Client: The site I have in mind features a phenylalanine on a helix, next door to a tyrosine. The target is a protein adenylyltransferase from Methanocorpusculum sp., possibly just one domain.

Target: MRDHVLSLLAEHIQEIRTRFGIDTLQLFGSVSRGEDTPLSDIDLLYTFQPGALSLEHVAGLEDYLEDLFERRVDLVSRKWINPYFRDTVLREAISV

Starting nanobody: EVQLVESGGGLVQAGGSLRLSCVASGISARINNMAWYRQPPGNERDWVATILLSRTGYADSVKGRFTVSRDNAKNTLYLQMNSLEPEDTATYYCWDSYRLIWGQGTLVTVSS

The two are predicted to dock like this:
């Protein structure tokens, strides 16, 4: 699953950046570790381009990605990740 | 419109227990990256507990006494508070890291 997810994200990354104001996108969680199951969600870290923060952009990106992958996508803000989890999450993150 | 509504606060004696609820209303509510904070009287808002997907985390001051949990069918985040102490007195706030919004808060008062 990991390589397929990364390939599709790379194919769409320019549209994602332009349409939703995204600067960076990283894969983390069970898919990034190769520990996914058929029921696993796709977990992604994002950052916004300067001045692009918008709830509409996050909600729109979520819908776009869930349509693309035909499964649940969990979007997590890299900027506001709680420090308690930061090191473990960033260690497993894979940049698109 | 998305809102977070906390409830369950009140007056309780030291050693007692309370369970706080935070209901996420609005379209597409998810309890995947949310936290509890508290603001003691005259102080800044402090982190208490977080759910991040399948992970939970706690501030040292509450570890072992408080439990954060969720019910996604009800779009509700919970905080079970046991062995309450007077220093736990604060307004407790729910924080949604997905939507970047705070609830209005619920007051917890622990009497000695």
């Amino acid at each position: 699953m990991r390589d397929h997810v990364l390939s599709l994200l790379a194919e769409h990354i320019q549209e994602i950046r332009t349409r939703f104001g995204i600067d960076t996108l990283q894969l983390f969680g069970s898919v990034s570790r190769g520990e996914d199951t058929p029921l696993s969600d796709i977990d992604l870290l994002y950052t916004f381009q300067p001045g692009a923060l918008s709830l509409e952009h996050v909600a729109g990106l979520e819908d776009y990605l869930e349509d693309l992958f035909e499964r649940r996508v969990d979007l997590v803000s890299r900027k506001w990740i709680n420090p308690y989890f930061r090191d473990t999450v960033l260690r497993e993150a894979i940049s698109v | 419109e998305v809102q977070l509504v906390e409830s369950g606060g009140g007056l309780v004696q030291a050693g007692g227990s309370l369970r706080l609820s935070c209901v996420a209303s609005g379209i597409s509510a998810r309890i995947n990256n949310m936290a509890w904070y508290r603001q003691p009287p005259g102080n800044e808002r402090d982190w208490v507990a977080t759910i991040l997907l399948s992970r939970t985390g706690y501030a040292d001051s509450v570890k072992g006494r408080f439990t954060v949990s969720r019910d996604n069918a009800k779009n509700t985040l919970y905080l079970q508070m046991n062995s309450l102490e007077p220093e736990d007195t604060a307004t407790y706030y729910c924080w949604d890291s997905y939507r970047l919004i705070w609830g209005q808060g619920t007051l917890v008062t622990v009497s000695s």

Consultant: Every structure and binding outcome here is computed, not measured. Numbering runs sequentially along each chain, with no antibody scheme. That phenylalanine is the target's F85. Substitutions are always in the binder, and each mutant is compared with the baseline, the best design so far.

Client: Weaker or stronger with L100K, in CDR3?

Consultant: Much weaker, by prediction. The leucine rests against the target's L53 and W80, while the lysine mutant finds no reliable binding mode. A charge probably suits that greasy patch poorly.

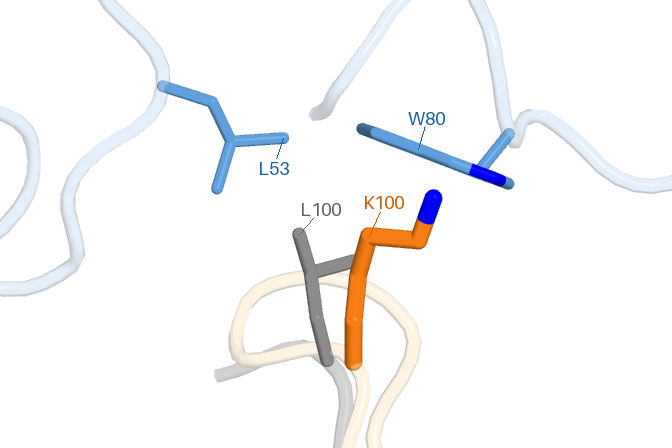
L100K overlaid on the earlier pose near target L53 and W80, with the old side chain gray, the new orange and target residues blue. These views use one predicted model apiece and draw its polar contacts as dashes; only those that persist from model to model count as bonds in the text.

Client: Is Y98R, also in CDR3, a downgrade?

Consultant: No, a predicted upgrade, and it becomes the baseline. Arginine keeps the tyrosine's contact with target V58 and adds a salt bridge to E62, which plausibly helps. Binder V2 and I27 also gain contact with target L55, and I27 with A59.

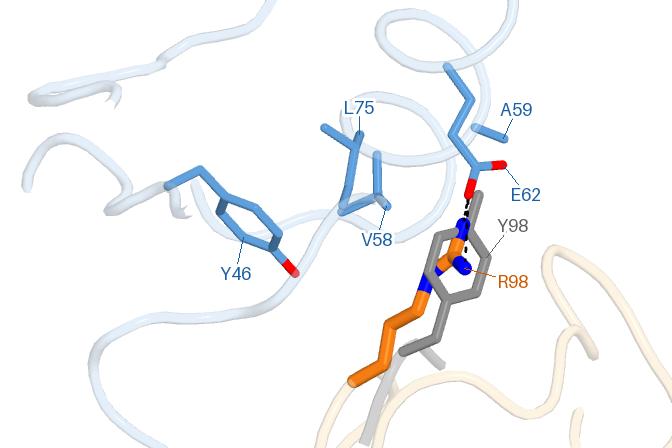
Y98R beside target V58 and E62.

Client: Your verdict on L52H in CDR2 with S97Y in CDR3?

Consultant: Far looser in the model, with no dependable pose. L52 lies against target V76 and F85, and S97 only grazes S77 and W80. Histidine brings polarity and tyrosine bulk, so either could be responsible.

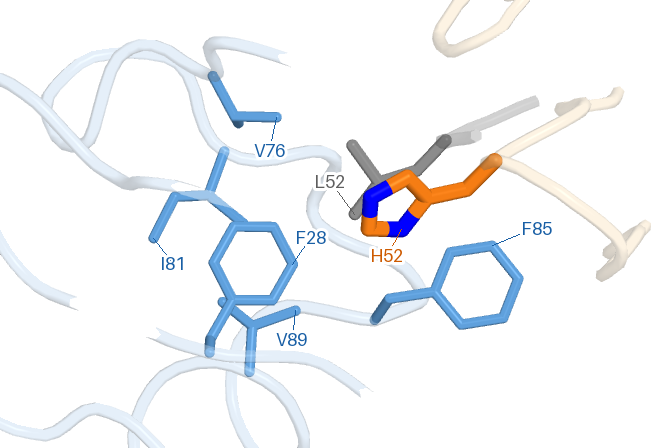
L52H among target V76, I81 and F85.

Client: Does L52I with R98K bind more weakly or more strongly?

Consultant: Much more weakly, the prediction says, and the pose is uncertain. Isoleucine branches closer to the backbone beside target V76 and F85, and lysine offers E62 a shorter side chain. This pairing cannot separate the two effects.

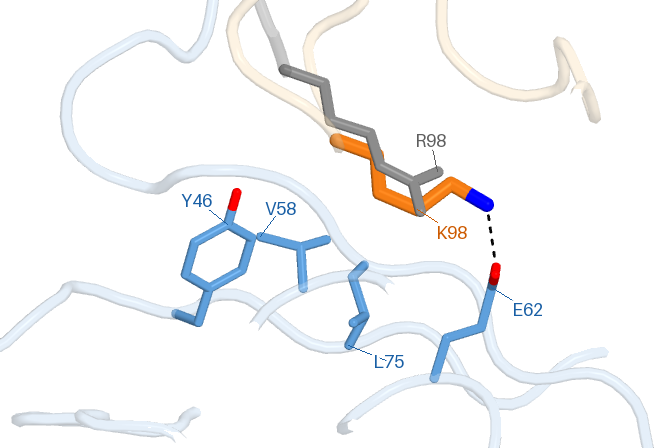
R98K near target V58 and E62.

Client: Should I count R30E in CDR1 with T50K in CDR2 as a step down?

Consultant: Yes, a big predicted one, without a trustworthy complex. R30 forms salt bridges with target E62 and E66, which glutamate would likely repel. T50 hydrogen-bonds to target N82 and touches F85, perhaps an awkward place for lysine.

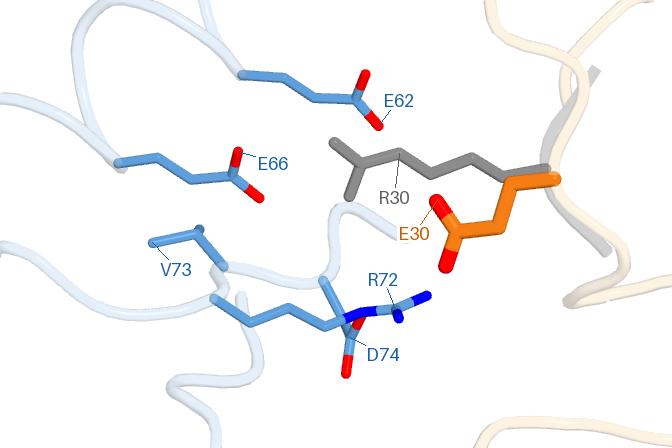
R30E overlaid on the earlier pose near target E62, E66 and R72.

Client: Tighter, looser or the same for T50I with L53F, both in CDR2?

Consultant: Predicted far looser, with no settled pose. Isoleucine cannot make the threonine's hydrogen bond to target N82. Binder L53 nestles among target F28, D43, D74 and V76, where a ring may not fit.

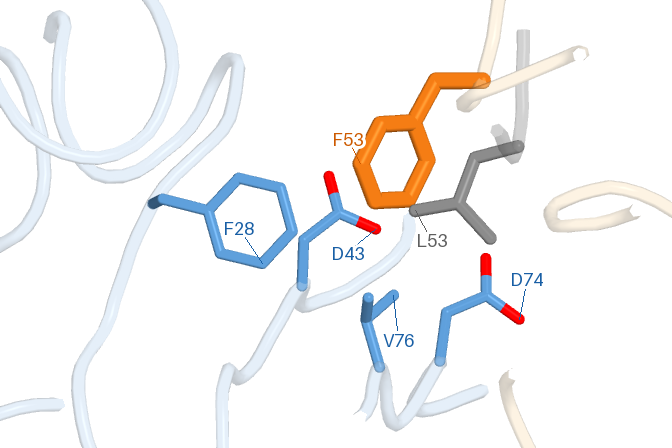
L53F among target F28, D43, D74 and V76.

Client: Weaker or stronger with R55S, in CDR2?

Consultant: Much weaker as modelled, and no convincing pose emerges. The arginine lies on target F85 and pairs with E92. Serine is too short for either role, which apparently outweighs removing a positive charge near target R33.

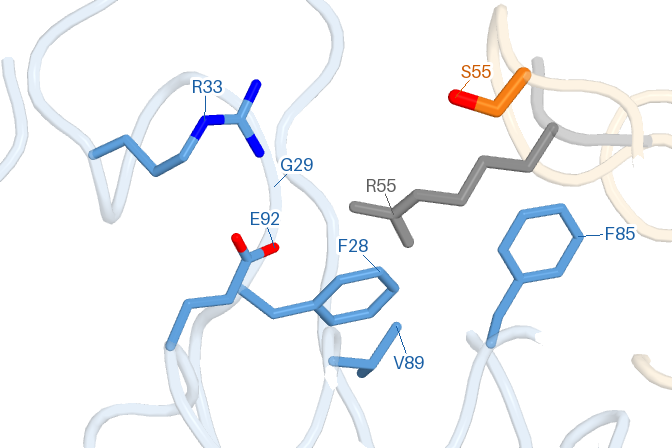
R55S near target R33, F85 and E92.

Client: Is L53Y with L100V a downgrade?

Consultant: Yes, a steep one by prediction, again lacking a reliable pose. Tyrosine may crowd the leucine's niche by target F28 and V76, while valine may fall short of W80. Neither can be singled out.

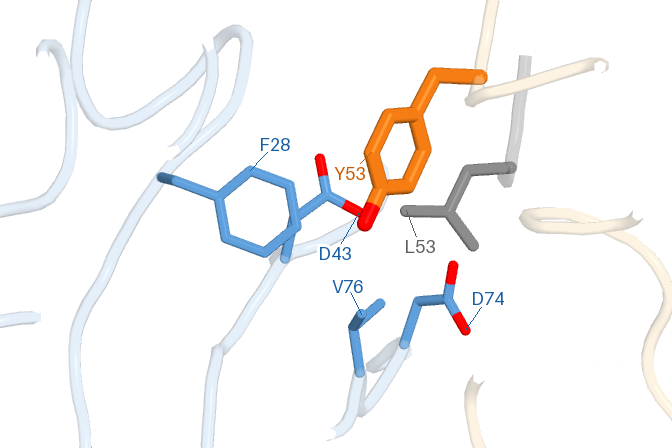
L53Y among target F28, D43, D74 and V76.

Client: Your verdict on I27V in CDR1 with R99K in CDR3?

Consultant: Looser, as computed. Lysine touches target L55 just as arginine does, but valine fails to hold the isoleucine's contacts with L55 and A59, and binder V2 also leaves L55. Lost packing is a plausible cause, though the substitutions come together.

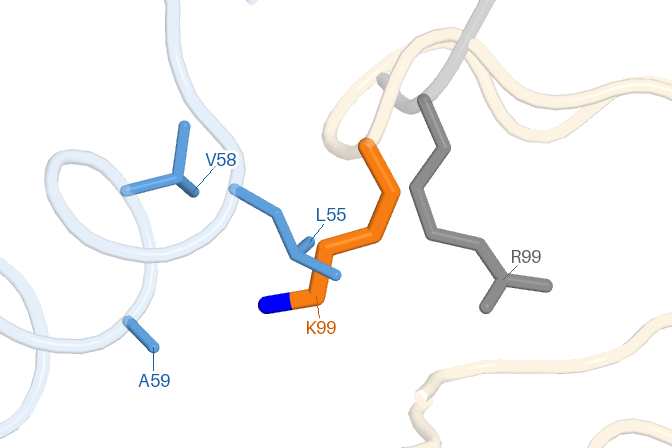
R99K near target L55, V58 and A59.

Client: And I27V with N32W, both in CDR1: weaker or stronger?

Consultant: Far weaker in the prediction, with no credible pose. N32 only brushes target D74 and L75, and there may be no room for tryptophan. The shorter valine could contribute too.

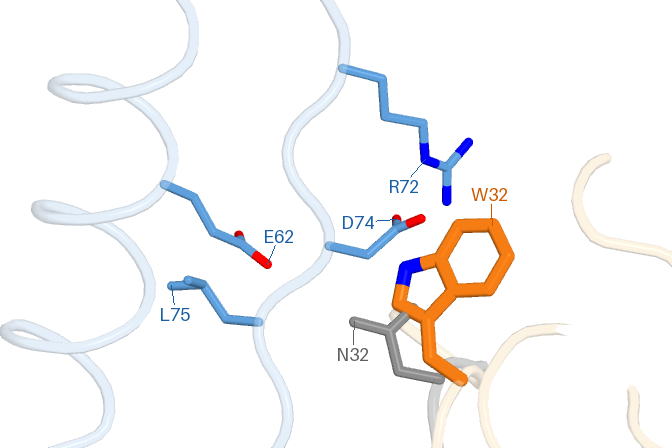
N32W overlaid on the earlier pose near target D74 and L75.

Client: Would L53S be a step down?

Consultant: Yes, a large predicted drop. Serine hydrogen-bonds to target D43 but gives up the leucine's packing against F28, D43, D74 and V76. Binder N32 and N33 gain contacts with target D74 and V76, while binder V2 loses its hold on L55. Filling the niche seems to matter more than the new bond.

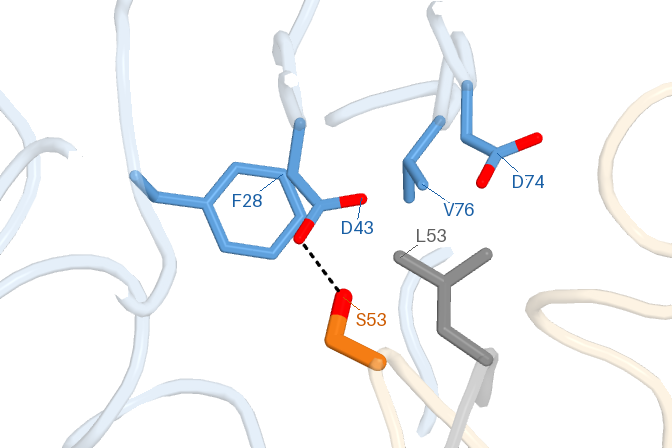
L53S among target F28, D43, D74 and V76.

Client: Tighter, looser or the same with R30H and L100Q?

Consultant: Looser in the model. Histidine hydrogen-bonds to target E62, but the salt bridges to E62 and E66 go. Glutamine still touches target W80. Binder R98 gains a bond to the backbone of target L75, while binder V2 and I27 lose their packing. The missing charge pairs may explain part of it.

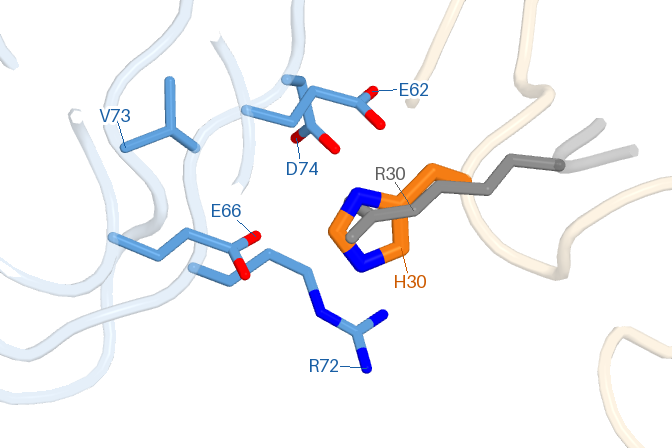
R30H near target E62, E66 and R72.

Client: Weaker or stronger with T50L and R98E?

Consultant: Predicted stronger, so both enter the baseline. Leucine trades the hydrogen bond to target N82 for packing against N82, Y84 and F85. Glutamate leaves target V58 and E62, lies against V76 and S77, and hydrogen-bonds to Y46 and the S77 backbone. Binder R55 gains target V89, while binder V2 and W47 lose contact with L55 and N82, respectively. Position 98 seems able to use different partners, but neither substitution earns the credit alone.

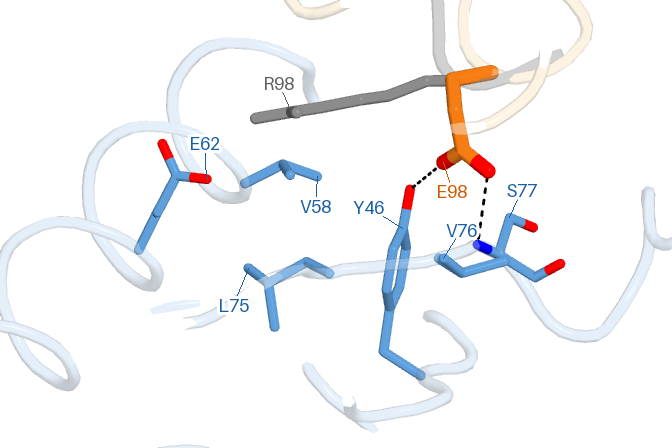
R98E near target Y46, V76 and S77.

Client: Is L52F a downgrade?

Consultant: Yes, a severe one by prediction. The ring keeps target V76 and F85 and adds F28, I81, N82 and V89, and binder R30 bonds to the backbone of target V73. However, binder R55 loses target V89, and E98 loses its bond to Y46. The bulk may displace its neighbours, though the contacts hardly explain so large a drop.

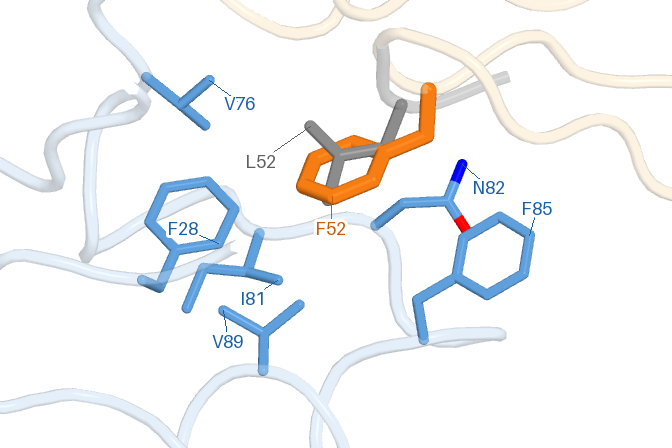
L52F among target F28, V76, I81, F85 and V89.

Client: Your verdict on L52I by itself?

Consultant: Far looser as computed, with no dependable pose. Isoleucine matches leucine in size and greasiness, so the spot between target V76 and F85 appears to select for shape.

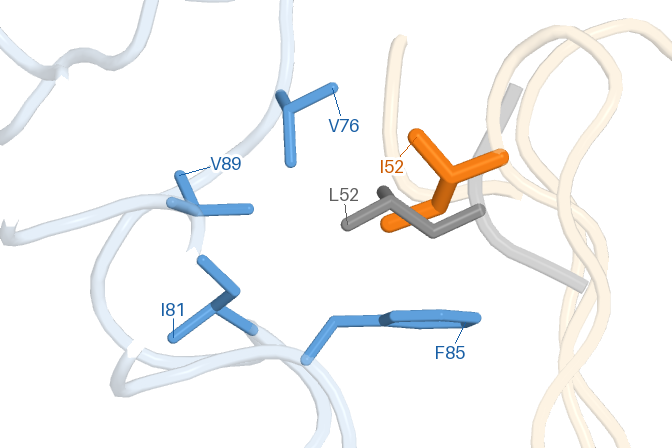
L52I among target V76, I81 and F85.

Client: S97Y by itself: weaker or stronger?

Consultant: Much weaker, the model says, and it cannot place the binder with confidence. Serine merely skims target W80, so a large ring may clash or distort the loop.

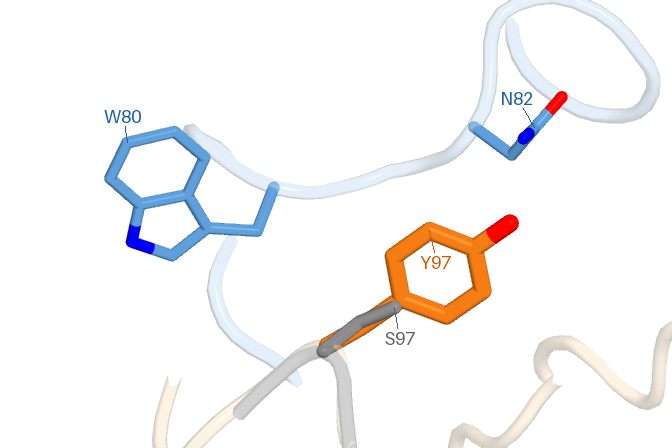
S97Y overlaid on the earlier pose near target W80 and N82.

Client: Is N32H with E98Y a step down?

Consultant: Yes, a major predicted one, without a reliable pose. In this baseline N32 hydrogen-bonds to the backbone of target L75, and E98 to Y46 and the S77 backbone. Either ring could upset those bonds.

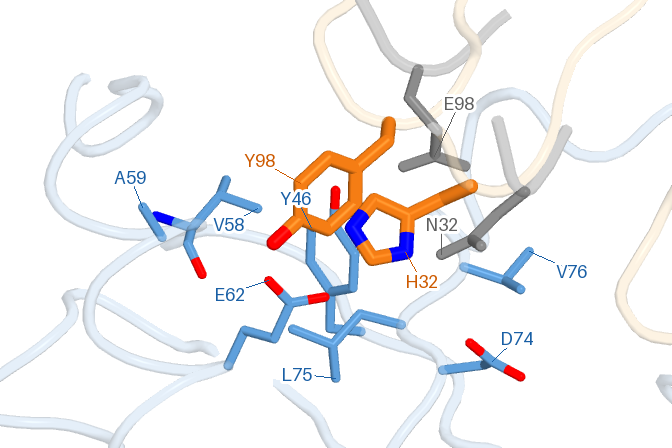
N32H and E98Y near target Y46, D74, L75 and V76.

Client: Which design comes out best?

Consultant: The one carrying T50L and Y98E, the latter by way of arginine. It is predicted to bind far better than the start, with a confidently modelled interface.

Final sequence: EVQLVESGGGLVQAGGSLRLSCVASGISARINNMAWYRQPPGNERDWVALILLSRTGYADSVKGRFTVSRDNAKNTLYLQMNSLEPEDTATYYCWDSERLIWGQGTLVTVSS

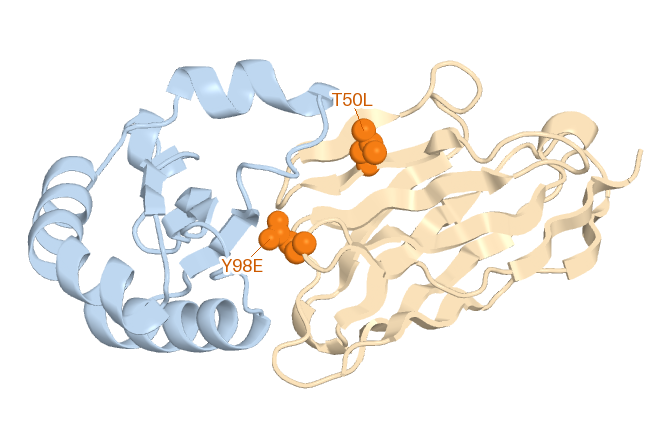
The final complex, with the target pale blue, the binder pale orange and side chains that differ from the start as orange spheres.

Client: So what does this target want from a binder?

Consultant: The predictions favor a closely fitted hydrophobic centre: leucine at binder position 52 against target V76 and F85, at 53 against F28 and V76, and at 100 against W80. Around it, they favor arginine at 55, lying on F85 and reaching E92, and probably arginine at 30, facing E62. Leucine at 50 by target Y84 and F85 and glutamate at 98 by Y46 and S77 are favored as a pair. Binder N32 and N33 supply hydrogen bonds to the target's backbone.

They disfavor phenylalanine or isoleucine at 52, serine at 53 or 55, tyrosine at 97 and lysine at 100. Rings at 32 or 53 and acid at 30 also look risky, though they appear only alongside other substitutions. An extra contact is no guarantee of better predicted binding when it costs an existing fit.